# Substitutions in a minibinder against an Oceanithermus LysM protein

The target is a LysM peptidoglycan-binding domain-containing protein from Oceanithermus sp., possibly just one domain of it. Its site includes the helical residues Trp29, Leu39, Thr40 and Leu43, along with loop residues such as Gly25, Asp38 and Leu53.

Target sequence: MKTFALGVLLVLGGALAGSYRVQPGDTLWRIAVSHDVDLTVLLLLNPEAAGGLKAGTELRLPERHRVAKGETLWRIARRYGTDVATLKRLNGLQSDALAVGQELWVPPAPAASASLCRPLRRFR

The starting binder has 77 residues and no reliable predicted pose: DDELFERIARRLRRNVGQDNRGAFRELGRAFERDPRRARRVARELAEEFEEDVDDSDDPAQVRLHIAQLRAMIDEPA

A model of the two together, with the target as the first chain:
Amino acid sequence: MKTFALGVLLVLGGALAGSYRVQPGDTLWRIAVSHDVDLTVLLLLNPEAAGGLKAGTELRLPERHRVAKGETLWRIARRYGTDVATLKRLNGLQSDALAVGQELWVPPAPAASASLCRPLRRFR
Amino acid sequence: DDELFERIARRLRRNVGQDNRGAFRELGRAFERDPRRARRVARELAEEFEEDVDDSDDPAQVRLHIAQLRAMIDEPA
């Protein structure tokens, strides 16, 4: 079914988590490449992985947010449950200036896009 | 080339605990070019940074750089 992202990101409806369960043989570099995410951002979101990656660990995957007209870092930070300083660190930003259509790395949204209250059982 | 890897290593050392994203991007490209030498450089830097991490001004940021170097060495889970 083309409506499902098989593998680590299986369902786009509802309880889609911005997470990935580490499989035996994974490396952080390979996970970052395969999910098309920046390795530094992945490590910043998952500081426990800094001591070594363990199979069965759940990693928070960063998301991309496209800047809309009139959006500010502050509004984006509130939307994703973080702060401006974190967004600037994740994206290597030196100022608060944003361009419309600019893509930013953001942490996975807390309550609006993931059902963290339920067990994260993914059907294949 | 030896000069390329020495320049990358010097940049990583100079900026340890700070914004080192550019230097890590260069190292990542070097892994595609000469993975054996790039891995050796990353291992040496990680060991070097581990010796001084607890005495650094920002140990958490230094640990992030160490973790990134370790991840690039390709240590499987």

All structures and binding effects here are computed, not measured. Each mutant is compared with the parent sequence, the best design up to that point.

## D52L, Q68N and D74E

Q: What do these substitutions do to the starting binder?

A: Together, D52L, Q68N and D74E improve the modelled interface, and all are kept. Asn68, in binder helix 4, hydrogen-bonds to target Thr40 and packs against Leu39 and Leu43. The binder's loop residue Glu74 lies against target Thr27 and Trp29, while Leu52 in helix 3 makes no consistent contact. Credit cannot be divided among them.

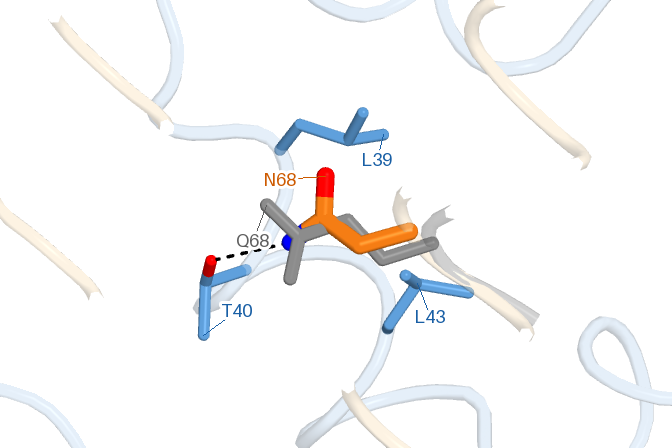
Q68N near target Leu39, Thr40 and Leu43, with the old side chain gray, the new one orange and target residues blue. Only one of the repeated predictions is pictured each time, with dashes for its possible hydrogen bonds; the text goes by what most predictions agree on, which may be fewer bonds.

## N68M and P76A

Q: What happens with methionine at 68 and alanine at 76?

A: N68M with P76A leaves predicted binding about level, so the parent sequence stays. Met68 touches target Thr40 and Leu43 but loses the hydrogen bond. Where Pro76 rested on target Gly25, Ala76 forms backbone hydrogen bonds with Gly25 and Asp26, while binder Ala77 loses some packing. Gains and losses may cancel.

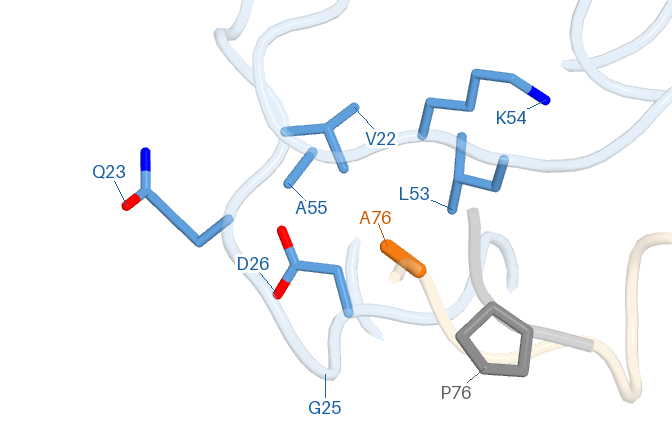
P76A near target Gly25, Asp26 and Leu53, with the old binder laid onto the new pose.

## A77Q

Q: How does glutamine fare at the binder's C-terminus?

A: A77Q makes little computed difference and is set aside. Ala77 hydrogen-bonds through its backbone to target Gly25 and Asp26 and packs against Leu53, Lys54 and Ala55. Gln77 only grazes this patch, but binder Glu74 gains a possibly compensating hydrogen bond to the target's Leu53 backbone.

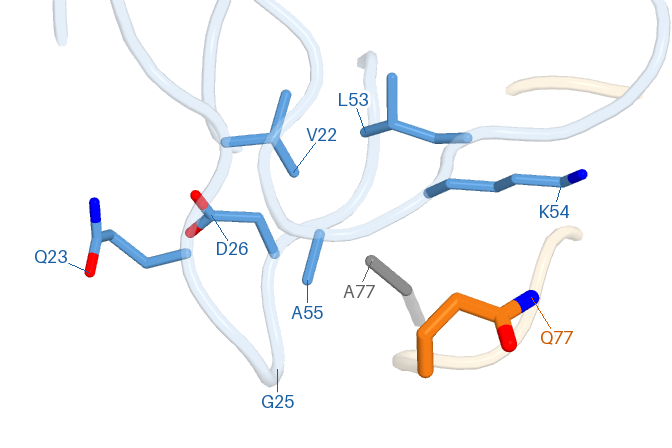
A77Q near target Gly25, Asp26 and Leu53.

## A71Y and A77L

Q: What comes of enlarging these alanines?

A: A71Y with A77L is computed to be highly unfavorable, leaving no reliable pose. Ala71 in helix 4 sits against target Leu28 and Leu39, where a tyrosine ring may not fit, though Leu77 could also contribute.

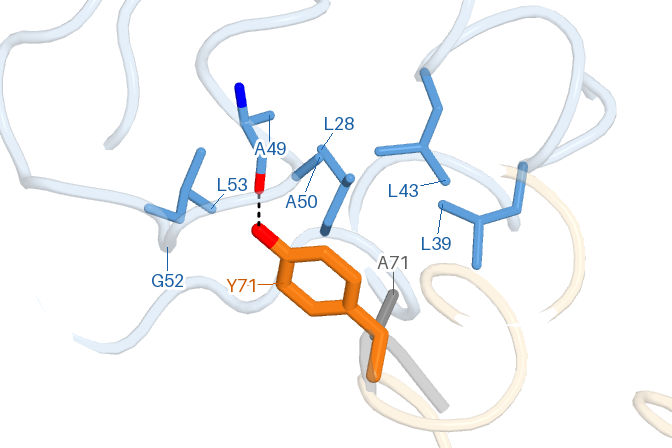
A71Y near target Leu28, Leu39 and Leu43.

## R25F, E74D and A77L

Q: How does the binder respond to this trio?

A: With R25F, E74D and A77L, predicted binding is much weaker and the pose becomes uncertain. Phenylalanine cannot reproduce the salt bridge from helix 2's Arg25 to target Asp38, and aspartate has less reach than Glu74. No single cause is isolated.

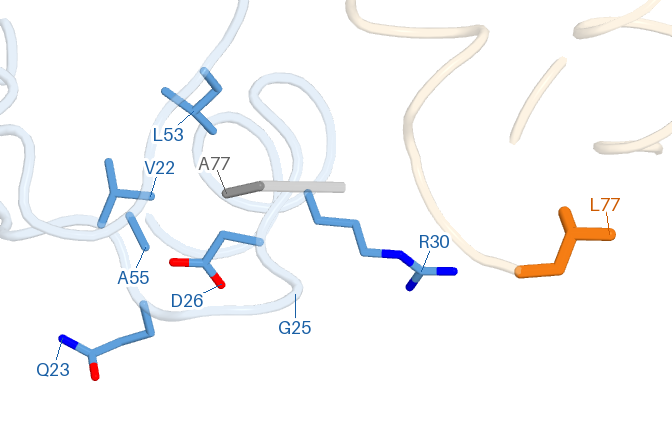
A77L near target Gly25, Asp26 and Leu53, with the mutant laid onto the parent's pose.

## A77E

Q: What about an acidic final residue?

A: A77E is computed to be roughly neutral and is not adopted. Glu77 gives up alanine's backbone hydrogen bonds and merely brushes target Gly25, Leu53, Lys54 and Ala55, suggesting that those bonds are dispensable.

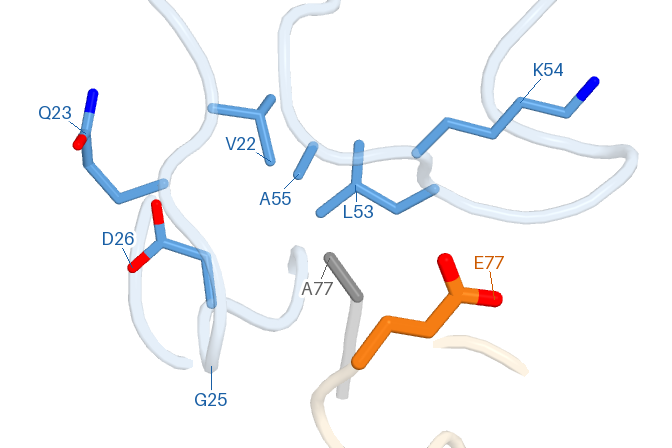
A77E near target Gly25, Leu53, Lys54 and Ala55.

## H65N

Q: What does asparagine do at position 65 of helix 4?

A: H65N is computed to be favorable and joins the parent sequence. Neither histidine nor asparagine touches the target consistently, so contacts do not explain the gain.

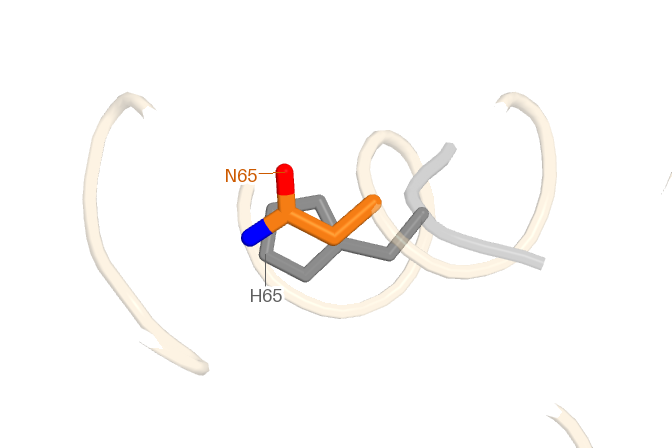
H65N, with no target residue close enough to draw.

## R21L and E75L

Q: What if leucines replace these charged residues?

A: R21L with E75L makes the modelled interface deteriorate sharply, with no dependable pose. Arg21 in helix 2 packs against target Asp38, Thr40 and Asn91 and hydrogen-bonds to the backbone of Arg89 and Leu90, which leucine's side chain cannot do. Glu75 only skims target Thr27, but its replacement may matter too.

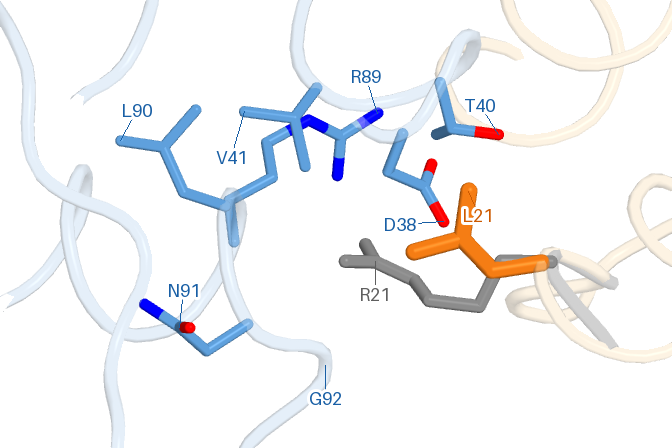
R21L near target Asp38, Leu90 and Asn91, with the mutant laid onto the parent's pose.

## L64I

Q: How does isoleucine compare with leucine in helix 4?

A: Predicted binding is weaker with L64I. Leu64 packs against target Thr40 and Leu44, whereas Ile64 meets Leu43 and Leu44. Binder Ala67 gains contact with target Leu43, but Ala77 loses its backbone hydrogen bonds. Branching nearer the backbone may shift how the helix sits.

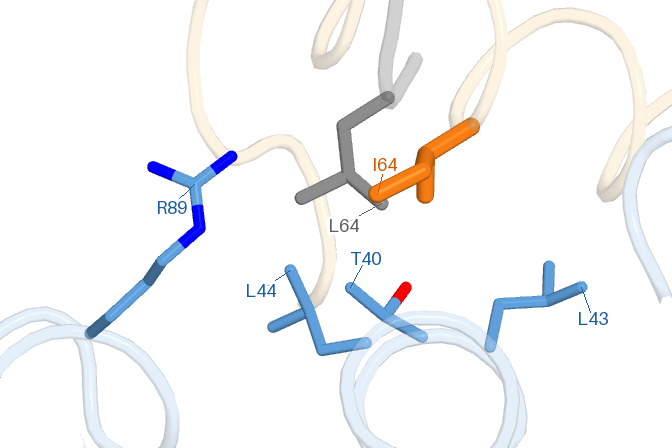
L64I near target Thr40, Leu43 and Leu44.

## F31D and E75Y

Q: What follows from aspartate at 31 and tyrosine at 75?

A: The combination of F31D and E75Y is computed to be unfavorable, and its pose is unreliable. Phe31 in helix 2 lies against target Trp29, whose ring is probably a poor partner for aspartate. Tyr75's share is unknown.

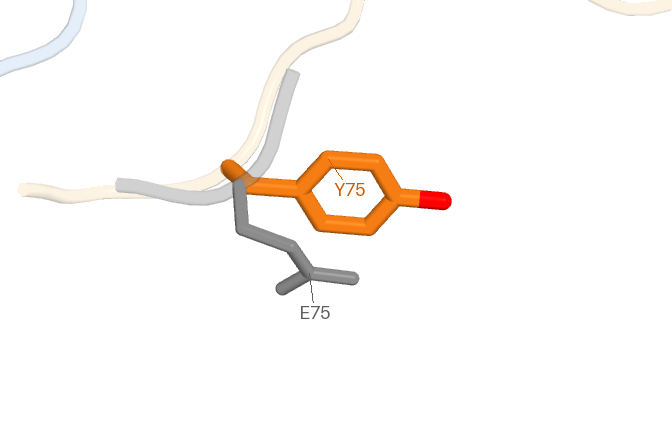
E75Y, with no target residue close enough to draw.

## A77Q with Asn65 present

Q: What does Gln77 do in the current parent sequence?

A: This time A77Q improves the modelled interface and is carried forward. Gln77 loses alanine's hydrogen bonds and packing and only grazes target Gly25, while binder Ala67 gains contact with target Leu43. Given the earlier neutral result, the benefit may depend on context or reflect variation between predictions.

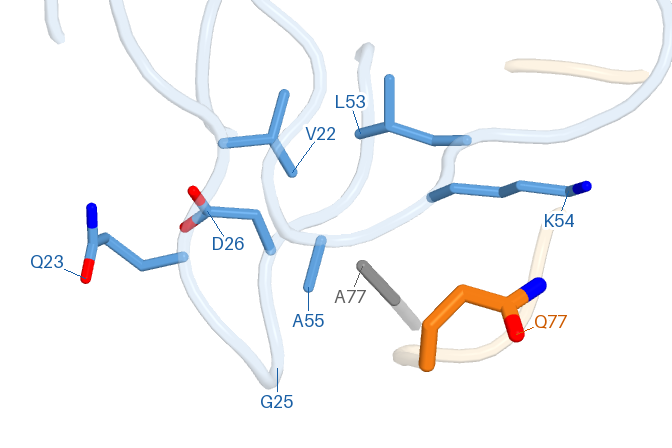
A77Q near target Gly25, Asp26 and Leu53.

## A67Y

Q: What does an aromatic ring do at position 67?

A: A67Y gives far weaker predicted binding and no trustworthy pose. Ala67 in helix 4 nestles against target Leu43 and Ala50, probably leaving too little room for tyrosine.

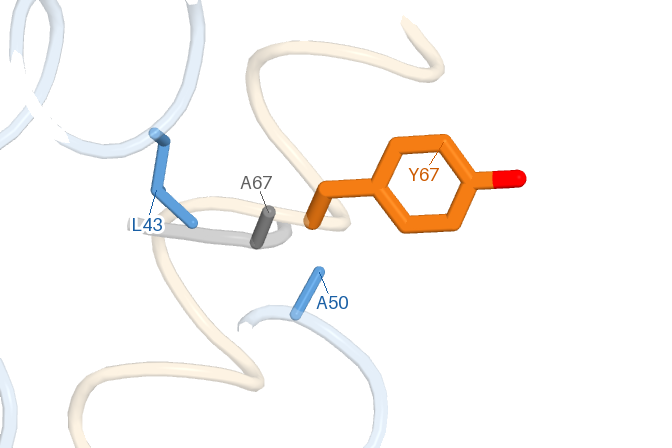
A67Y near target Leu43 and Ala50.

## N68D

Q: How does an acid compare with the amide at 68?

A: The modelled interface deteriorates greatly with N68D. Yet Asp68 keeps the hydrogen bond to target Thr40 and the packing against Leu39 and Leu43. The likely cost is a charge partly buried among leucines, which fits the tolerance of uncharged Met68 earlier.

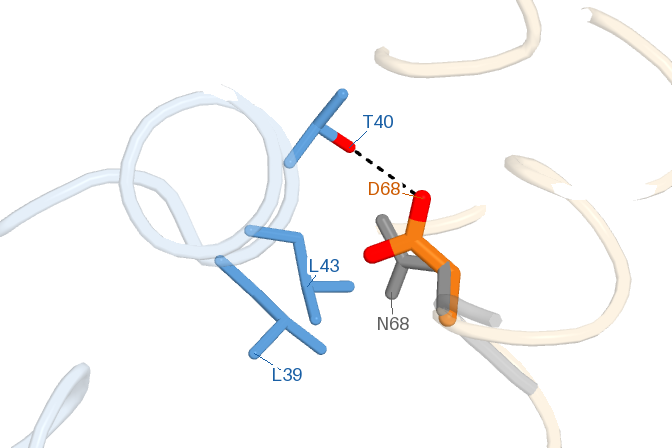
N68D near target Leu39, Thr40 and Leu43.

## E75P

Q: What is the effect of proline in the binder's final loop?

A: E75P is computed to be unfavorable. The faint contact with target Thr27 disappears, which seems too little to explain the result. Proline may restrict the loop's shape, or glutamate itself may be useful.

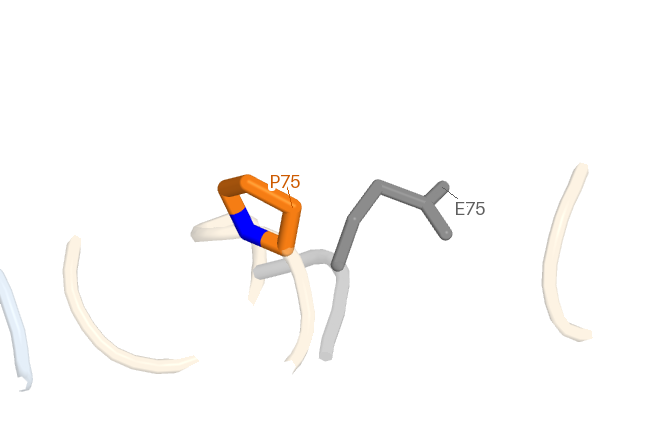
E75P, with no target residue close enough to draw.

## G28I and F31L

Q: What do aliphatic side chains do here in helix 2?

A: Predicted binding is stronger with G28I and F31L, and both are kept. Gly28 hardly reaches target Trp29, and Phe31 has no consistent contact in this parent. Now Ile28, Leu31 and binder Glu32 all pack against Trp29, and Ile28 also meets target Leu39. Binder Met72 loses Trp29 and Asn68 loses Leu39, but better coverage of this hydrophobic patch plausibly outweighs that.

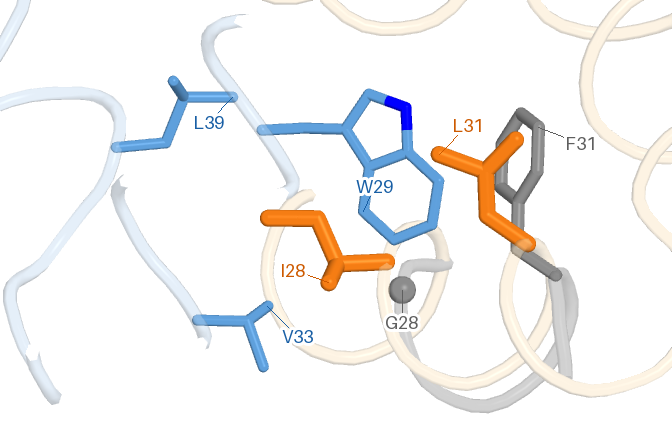
G28I and F31L near target Trp29, Val33 and Leu39.

## E74R and E75I

Q: What happens when these loop glutamates are replaced?

A: E74R with E75I is computed to be strongly unfavorable, and the pose is no longer credible. Glu74 packs against target Leu53 and hydrogen-bonds to its backbone. Charge reversal may disrupt this, although Ile75 could share responsibility.

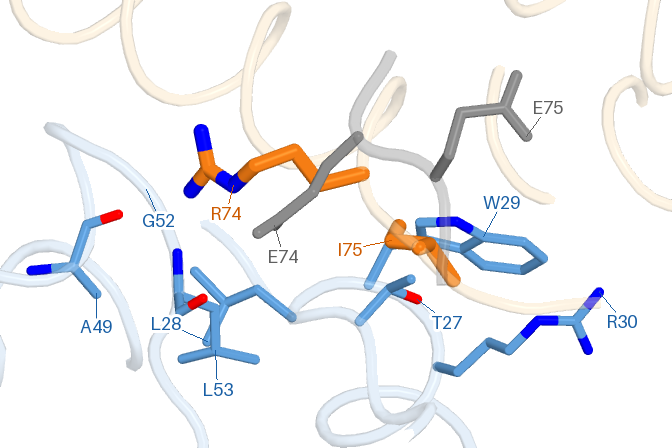
E74R and E75I near target Thr27, Trp29 and Leu53, with the mutant laid onto the parent's pose.

## What this target wants from a binder

The best design carries G28I, F31L, D52L, H65N, Q68N, D74E and A77Q. Its modelled interface is confident and far better than the start.

Final sequence: DDELFERIARRLRRNVGQDNRGAFRELIRALERDPRRARRVARELAEEFEELVDDSDDPAQVRLNIANLRAMIEEPQ

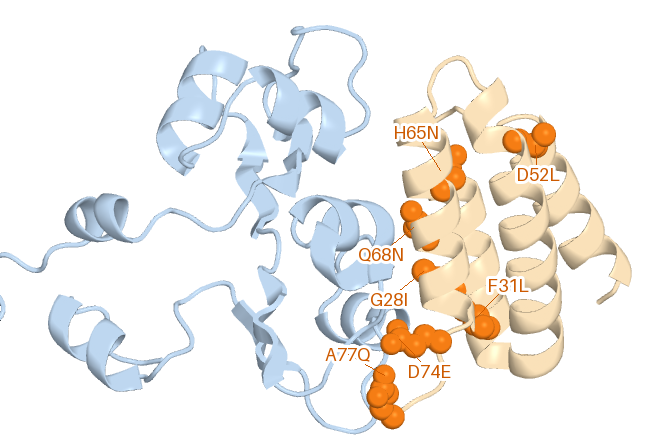
The final complex, with the target pale blue, the binder pale orange and side chains that differ from the start as orange spheres.

In binder helix 2, the predictions favor aliphatic Ile28 and Leu31 against target Trp29, with Arg21 reaching the target's Leu90 backbone and Arg25 pairing with Asp38. In helix 4, they favor leucine at 64, small residues at 67 and 71, and uncharged Asn68 bonded to target Thr40, while binder Met72 covers target Leu39. In the final loop, Glu74 holds target Leu53 and Pro76 rests on Gly25 and Thr27.

The predictions disfavor isoleucine at 64, tyrosine at 67, aspartate at 68 and proline at 75. Evidence against bulk at 71, or against replacing Arg21, Arg25 and Glu74, is less direct because it comes from combined substitutions. Binder Arg39 remains near target Arg30, a like-charge pairing that is untested.